Tuning a minibinder against dehydrogenase/reductase SDR family member 6

The target is a stretch of mammalian dehydrogenase/reductase SDR family member 6. Its binding site combines a beta strand, a neighboring helix and the loops around them.

Target sequence: MGRLDGKVIILTAAAQGIGQAAALAFAREGAKVIATDINESKLQELEKYPGIQTRVLDVTKKKQIDQFANEVERVDVLFNVAGVCLDSPGWRAVE

Starting binder, 63 residues: MSLEEKYILYIGKDDPDGYGPPPEKFKGPYYEIELYVDKNMSEDDIKIIIEKIIKIVKKILNQ

The two are predicted to dock like this:
């Protein structure tokens, strides 16, 4: 009985890293997870976990996104890792 | 179904937890995460999801 029971969550870049960790955590909380990535082989490793479905998608291709949206009846959340900054501490305004 | 609510989360190792515009100063690496949420989702459910995301990202940043 998880806190996300009954929710449907799509994640991008889910084959590894934060996307993978989030998919596992959401499924543990009872969500139905659709894990997406362009890397099919790493993505398939997630299919063994209950509550996780996989779909190979290139999210830069709007046609693939639109087709996928038509195939699913319900989506509550789309989780996207948009960026990462790994520079040294702090930044400075230039000017 | 409509994913009309957008949240942008900036989560850094040594920065305060939260979401919204990026902090003026950063003390280390951080992730930017976009969360698109169905307009009918309750605020309580949204808070739960955000809390889980922050914990996951902080855990990875602290490895």
């Amino acid at each position: 009985m998880g806190r996300l029971d009954g929710k449907v969550i799509i994640l991008t870049a889910a084959a590894q890293g934060i996307g993978q960790a989030a998919a596992l955590a959401f499924a543990r909380e009872g969500a139905k997870v659709i894990a997406t990535d362009i890397n099919e082989s790493k993505l398939q490793e997630l299919e063994k976990y209950p509550g996780i479905q996989t779909r190979v998608l290139d999210v830069t291709k709007k046609k693939q996104i639109d087709q996928f949206a038509n195939e699913v009846e319900r989506v509550d959340v789309l989780f996207n890792v948009a960026g990462v900054c790994l520079d040294s501490p702090g930044w400075r305004a230039v000017e | 179904m409509s994913l009309e609510e957008k949240y942008i989360l900036y989560i850094g190792k040594d920065d305060p937890d939260g979401y919204g515009p990026p902090p003026e100063k950063f003390k280390g690496p951080y992730y930017e995460i976009e969360l698109y949420v169905d307009k009918n989702m309750s605020e309580d459910d949204i808070k739960i999801i955000i809390e889980k995301i922050i914990k996951i990202v902080k855990k990875i940043l602290n490895q």

At the start, the binder's second strand pairs with the target backbone from Asp76 to Cys85, while its helix lies against the target's helix. Every structure and binding outcome here is computed rather than measured. Each mutant is built on and compared with the best design so far, called the reference, and its substitutions carry forward only if it becomes the new reference.

Problem: What do I33T and Y36Q do in the binder's pairing strand?

Solution: Predicted binding is weaker. Binder Ile33 rests on target Phe79, and binder Tyr36 contacts target Leu78 through packing and backbone hydrogen bonding. Neither polar replacement holds a steady contact, and the binder docks differently, suggesting that this strand needs hydrophobic support.

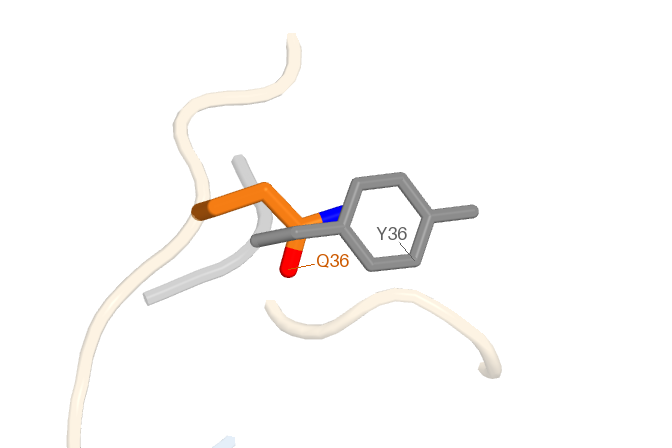
Y36Q, with the old side chain gray and the new one orange; target residues, blue in close-ups, are too distant to appear here. Dashes in these pictures mark polar contacts in a single prediction; the text goes by what most predictions agree on, which may be fewer bonds.

Problem: How does the binder respond to F26V in a loop and L35Y in the pairing strand?

Solution: Predicted binding is about the same, so the reference stays. Binder Tyr35 covers target Phe79 as leucine does. The binder shifts, and its Tyr30 switches backbone partner from target Cys85 to Leu86, while its Val26 just grazes target Ser88.

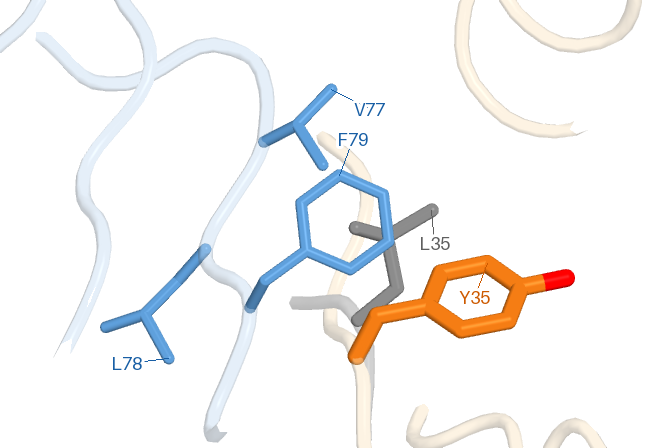
L35Y beside target Val77, Leu78 and Phe79.

Problem: What about the loop substitutions M1S and F26L?

Solution: This mutant is predicted to bind more tightly and becomes the reference. Binder position 1 gives up its contact with target Val75, and position 26 has no lasting contact before or after. The contacts do not explain the gain.

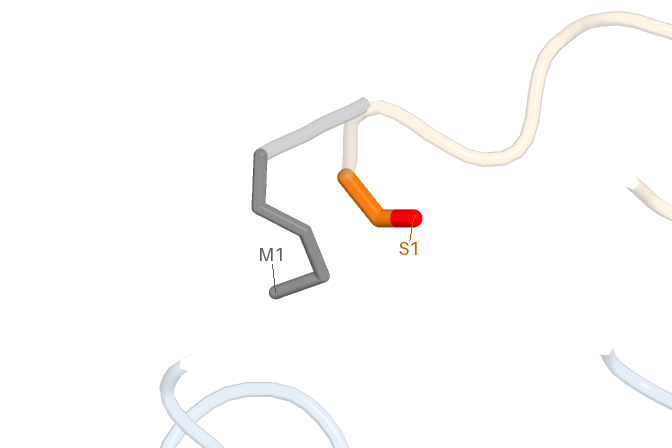
M1S, with no target residue near enough to draw.

Problem: What follows from Y36L in the pairing strand and K52L in the helix?

Solution: The pair is superior by the score and is carried forward. Binder Leu36 preserves the backbone bonding and packing with target Leu78. Binder position 52 trades a salt bridge to target Glu29 for contact with target Phe26. Burying that aromatic ring may help, though neither substitution is tested alone.

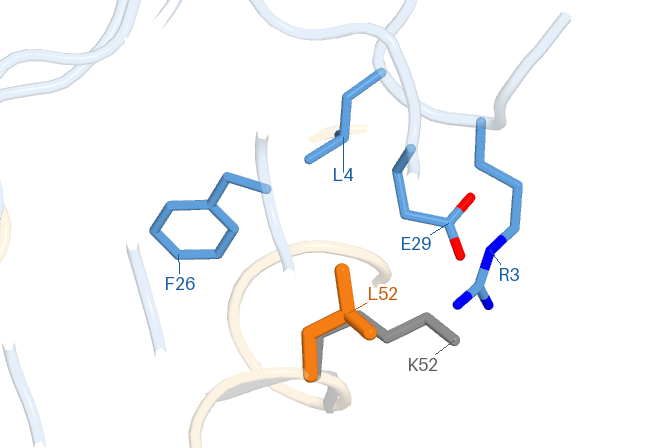
K52L among target Arg3, Leu4, Phe26 and Glu29.

Problem: How do P22L, E32Y, M41S and I53W fare together?

Solution: Predicted binding is far weaker. The binder sits differently, with its loop residue Leu22 against target Ile65, Phe68 and Leu78, and its Trp53 on target Phe79 and Val81. Binder position 32 loses backbone pairing with target Ala82 and Gly83, and binder position 41 lets go of target Lys7 and Asp76. The bulky tryptophan may force the rearrangement, but the blame cannot be separated.

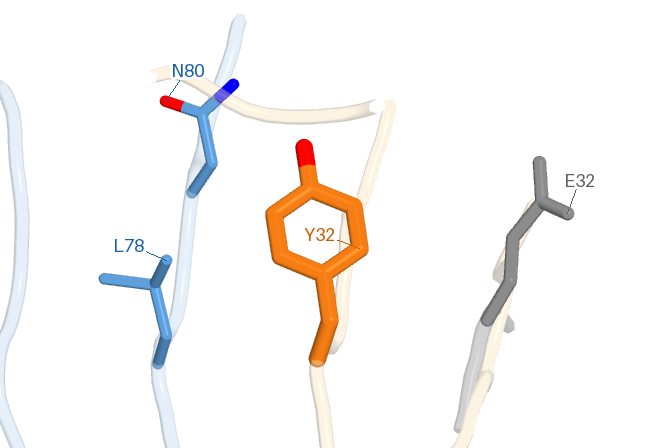
E32Y near target Leu78 and Asn80.

Problem: What happens with E32Q and L35K, both in the pairing strand?

Solution: The mutant is far inferior by the score. No reliable docking emerges, so there are no new contacts to read. A plausible cause is the charged lysine replacing binder Leu35, which lies against the nonpolar ring of target Phe79.

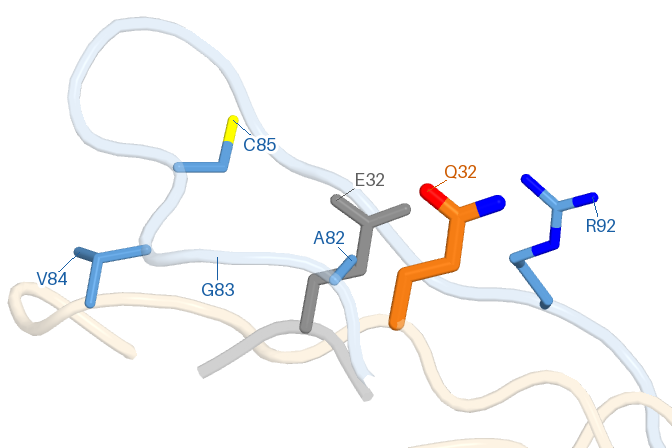
E32Q with target Ala82, Gly83, Val84, Cys85 and Arg92.

Problem: Where do G20N in a loop and V57A in the helix lead?

Solution: Predicted binding is stronger, making this the new reference. Binder Val57 rests against target Ile18, which the smaller alanine only brushes, and binder position 20 stays off the interface. Less bulk may let the helix settle, but no new contact accounts for the gain.

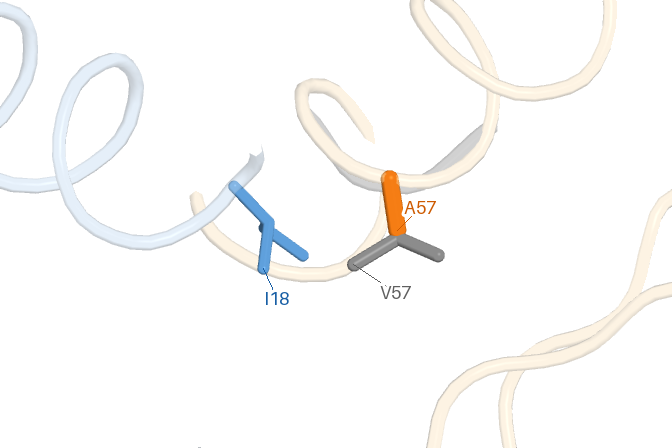
V57A next to target Ile18.

Problem: What is the effect of I33W in the pairing strand with A57L in the helix?

Solution: This mutant is predicted to bind much more weakly. Binder Trp33 adds target Val81 to its existing partners Ile18 and Phe79, and binder Leu57 also reaches that phenylalanine. The binder shifts, and its Pro29 and Tyr30 lose target Leu86 and Cys85. Enlarging both side chains probably crowds one patch.

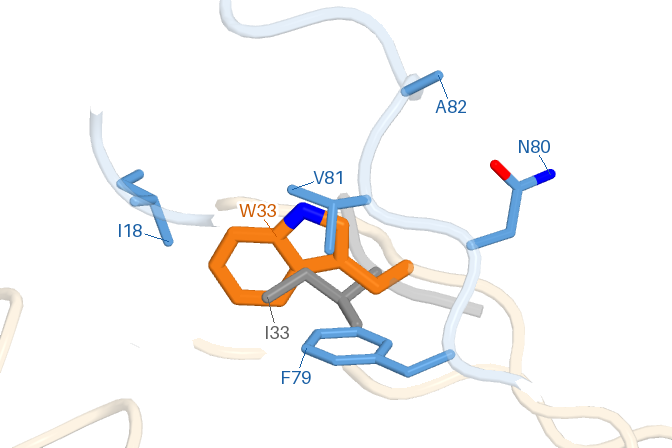
I33W among target Ile18, Phe79, Asn80, Val81 and Ala82.

Problem: What comes of G12P in the first strand, plus I46V, I53T and K59E in the helix?

Solution: The mutant is superior by the score, and all four substitutions are kept. Of these, only binder position 53 touches the target steadily: threonine retains target Phe79 but releases Phe26. Binder Ile49 also gains target Val77. The helix may fit more comfortably, though no single substitution can take the credit.

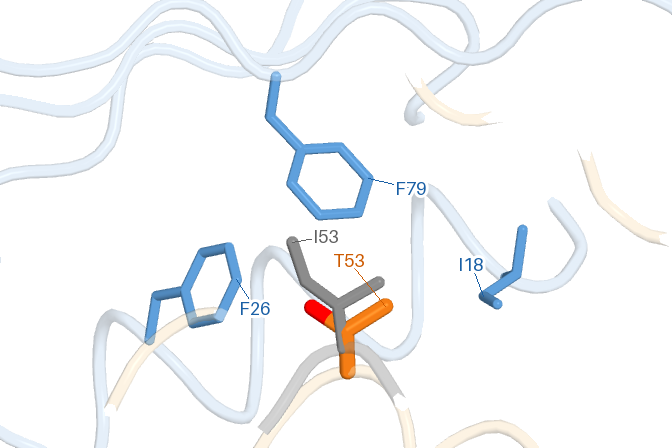
I53T with target Ile18, Phe26 and Phe79.

Problem: How does the pairing strand take L35A and L36F?

Solution: Predicted binding is much weaker. Binder Phe36 holds target Leu78 just as leucine does, but binder Ala35 loses target Phe79 and scarcely reaches Leu78. The missing hydrophobic cover is the likelier cause.

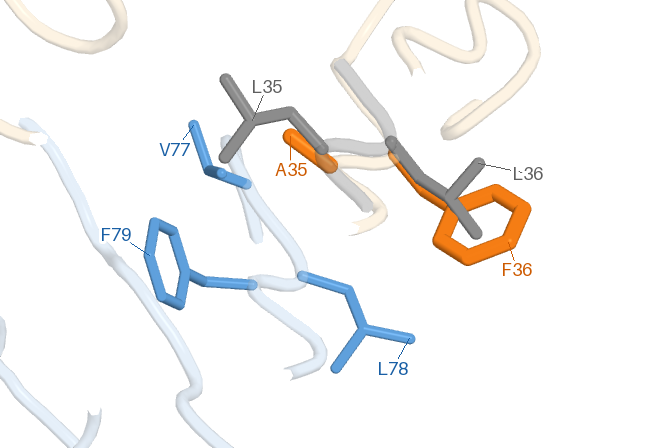
L35A and L36F opposite target Val77, Leu78 and Phe79.

Problem: What do E32Y and I33L change along the same strand?

Solution: The score is essentially level, and the reference stands. Binder Tyr32 keeps the backbone bonding and packing with target Ala82, which apparently do not require glutamate. Binder Leu33 stays on target Phe79 and adds Val81, consistent with a swap of similar size and character.

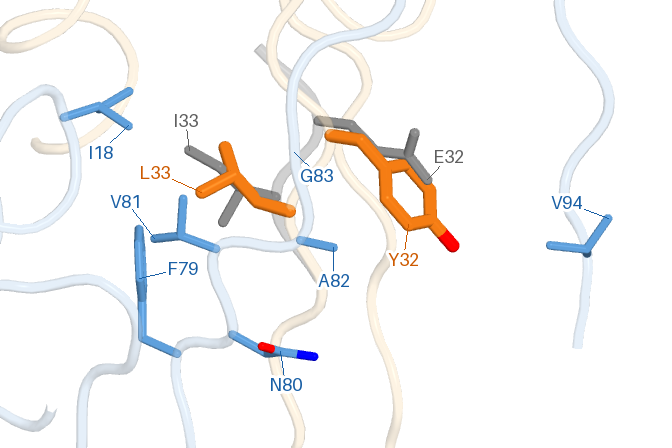
E32Y and I33L near target Ile18, Phe79, Val81 and Ala82.

Problem: And the strand substitutions E34P and D38N?

Solution: The mutant is predicted to bind far more weakly. Binder Asn38 removes a like-charge pairing with target Asp76 and bonds to the backbone of target Val75. Binder Pro34 keeps a backbone link to target Asn80 but loses glutamate's additional hydrogen bonding there, and packing on target Ala82 and Cys85 disappears. Proline, rigid and lacking an amide hydrogen, probably distorts the strand.

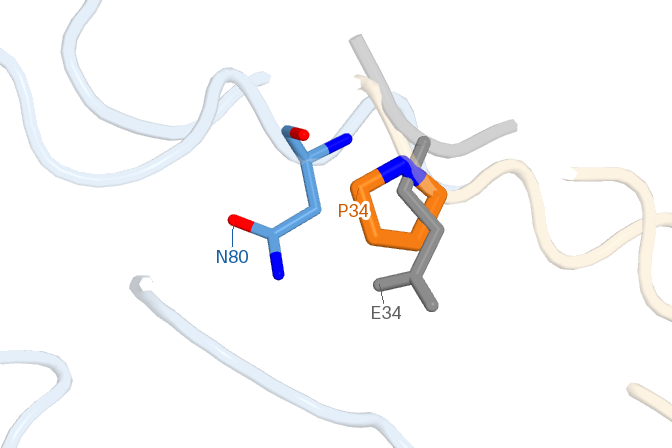
E34P beside target Asn80.

Problem: What results from L26Y in the loop and I48F in the helix?

Solution: It is inferior by the score. Binder Tyr26 makes no stable contact, while binder Phe48 keeps target Arg3 and Leu4 and adds Glu29. New polar contacts form with target Arg3, but binder Met41 and Ile49 both lose target Val77, which may outweigh the additions.

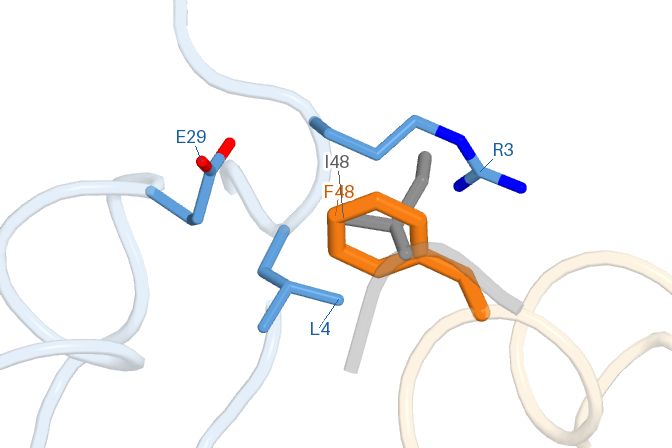
I48F with target Arg3, Leu4 and Glu29.

Problem: Do E5K in the first strand and L26F in the loop make a difference?

Solution: Predicted binding weakens. Neither position has a steady target partner before or after. Binder Val37 takes over from binder Met41 against target Val77, an exchange that offers no clear explanation.

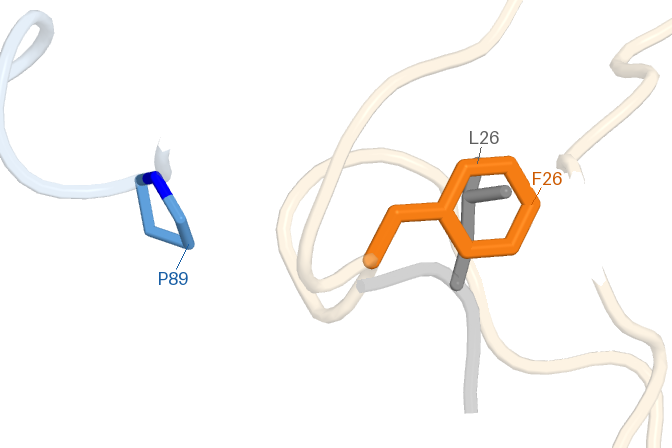
L26F near target Pro89.

Problem: How do E32Q and L36F in the pairing strand combine with D45A and T53E in the helix?

Solution: The combination is predicted to bind more weakly. Both strand positions keep their backbone pairing. Binder Ala45, however, cannot form aspartate's salt bridge to target Lys7, and binder Glu53 puts a charge against target Phe79. Either could be costly.

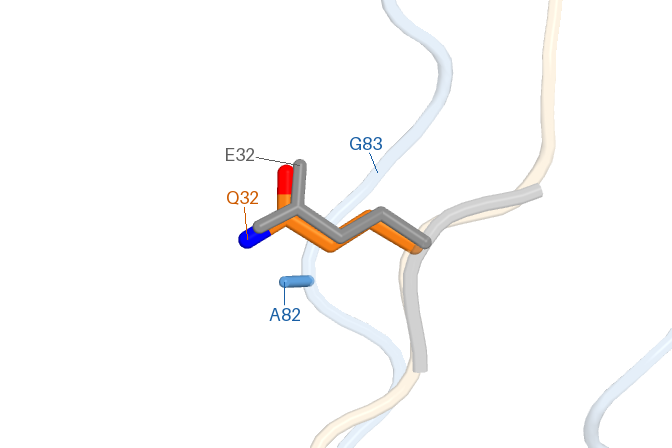
E32Q alongside target Ala82 and Gly83.

Problem: What happens when L26F joins the helix substitutions I48E, I49A and E51D?

Solution: Predicted binding is weaker. Binder Glu48 sits near the like charge of target Glu29, and binder Ala49 gives up most of isoleucine's packing on target Leu4, Phe26 and Val77. Binder Asp51 loses the salt bridge to target Arg3. A new backbone hydrogen bond between binder Phe26 and target Ser88 apparently cannot compensate.

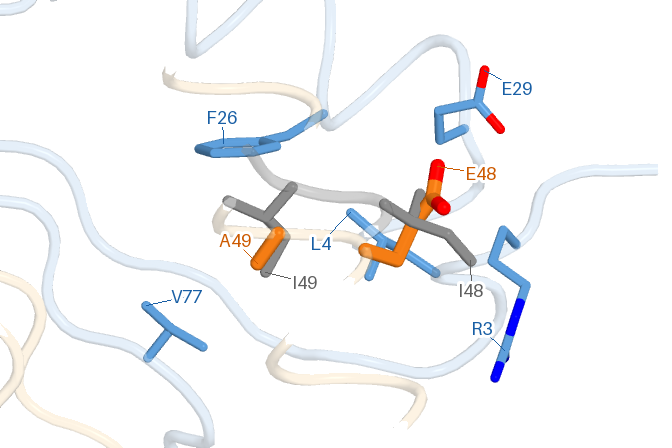
I48E and I49A among target Arg3, Leu4, Phe26, Glu29 and Val77.

Problem: What do the positive charges of L26R and E32K bring?

Solution: Predicted binding is about unchanged, and the reference remains. Binder Arg26 finds no steady partner, while binder Lys32 keeps backbone pairing with target Ala82 and extends it to Gly83. Tolerating a charge reversal suggests that this position works mainly through its backbone.

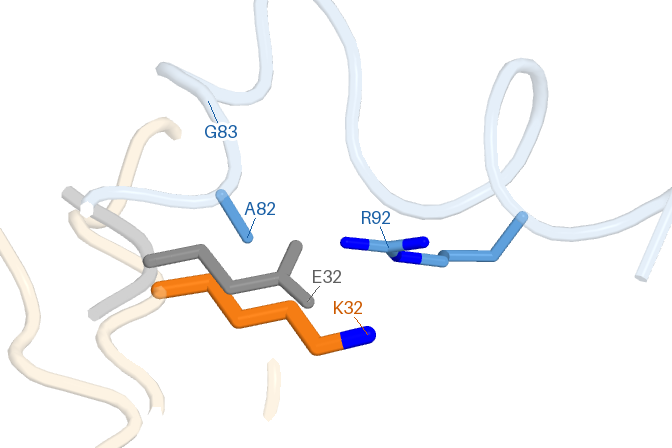
E32K with target Ala82, Gly83 and Arg92.

Problem: How does a mutant carrying L26F, Y30R, I48M and I60H compare?

Solution: By the score it is far inferior. Binder Arg30 swaps packing on target Cys85 for backbone bonding, and binder His60 brings a polar ring to target Gly17 and Ile18. Binder positions 26 and 48 see no change in partners, but binder Ile49 loses target Phe26 and Val77. Poorer hydrophobic packing in several places may add up.

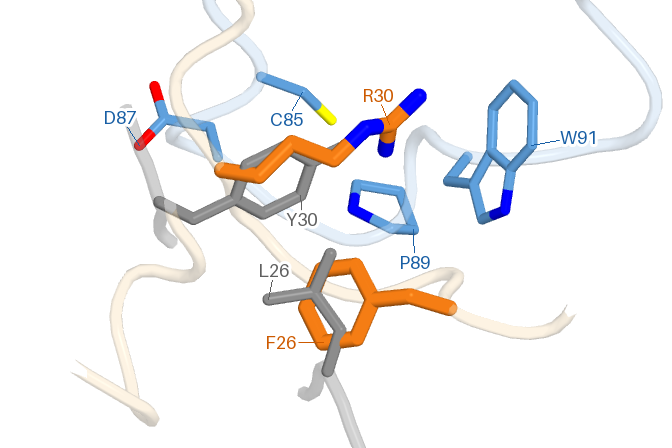
Y30R and L26F near target Cys85, Asp87, Pro89 and Trp91.

The best design carries M1S, G12P, G20N, F26L, Y36L, I46V, K52L, I53T, V57A and K59E, and is predicted to bind far more tightly than the starting binder, with a confidently modelled interface.

Final sequence: SSLEEKYILYIPKDDPDGYNPPPEKLKGPYYEIELLVDKNMSEDDVKIIIELTIKIAKEILNQ

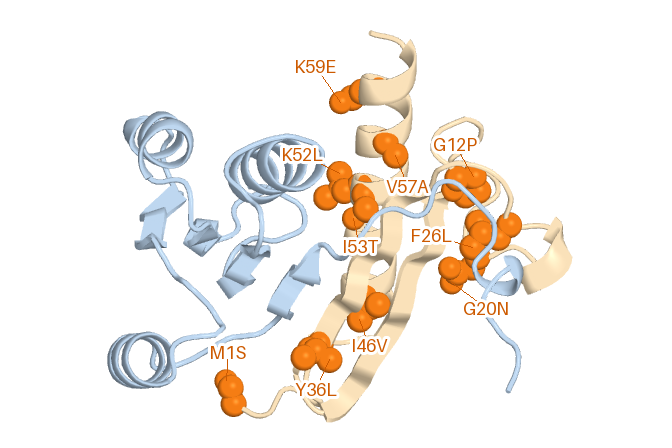
The final complex, with the target pale blue, the binder pale orange and the substituted side chains as orange spheres.

The predictions favor a binder that pairs with the target's strand, using the backbone of binder positions 32, 34, 36 and 38 against target Ala82, Asn80, Leu78 and Asp76. Binder position 32 accepts glutamate, tyrosine or lysine, and leucine suits 36. Target Phe79 is best met by a medium hydrophobic side chain at binder position 33 and leucine or tyrosine at 35.

On the binder's helix, they favor isoleucine or leucine at 48, 49, 52, 56 and 60, covering the surface around target Leu4, Phe26 and Ile18, with compact threonine at 53 and alanine at 57. Binder Asp45 and Glu51 supply salt bridges to target Lys7 and Arg3.

Because the substitutions come in groups, these preferences are inferences. They point to avoiding proline in the middle of the pairing strand, charge or tryptophan against target Phe79, and alanine in place of binder Leu35 or Ile49.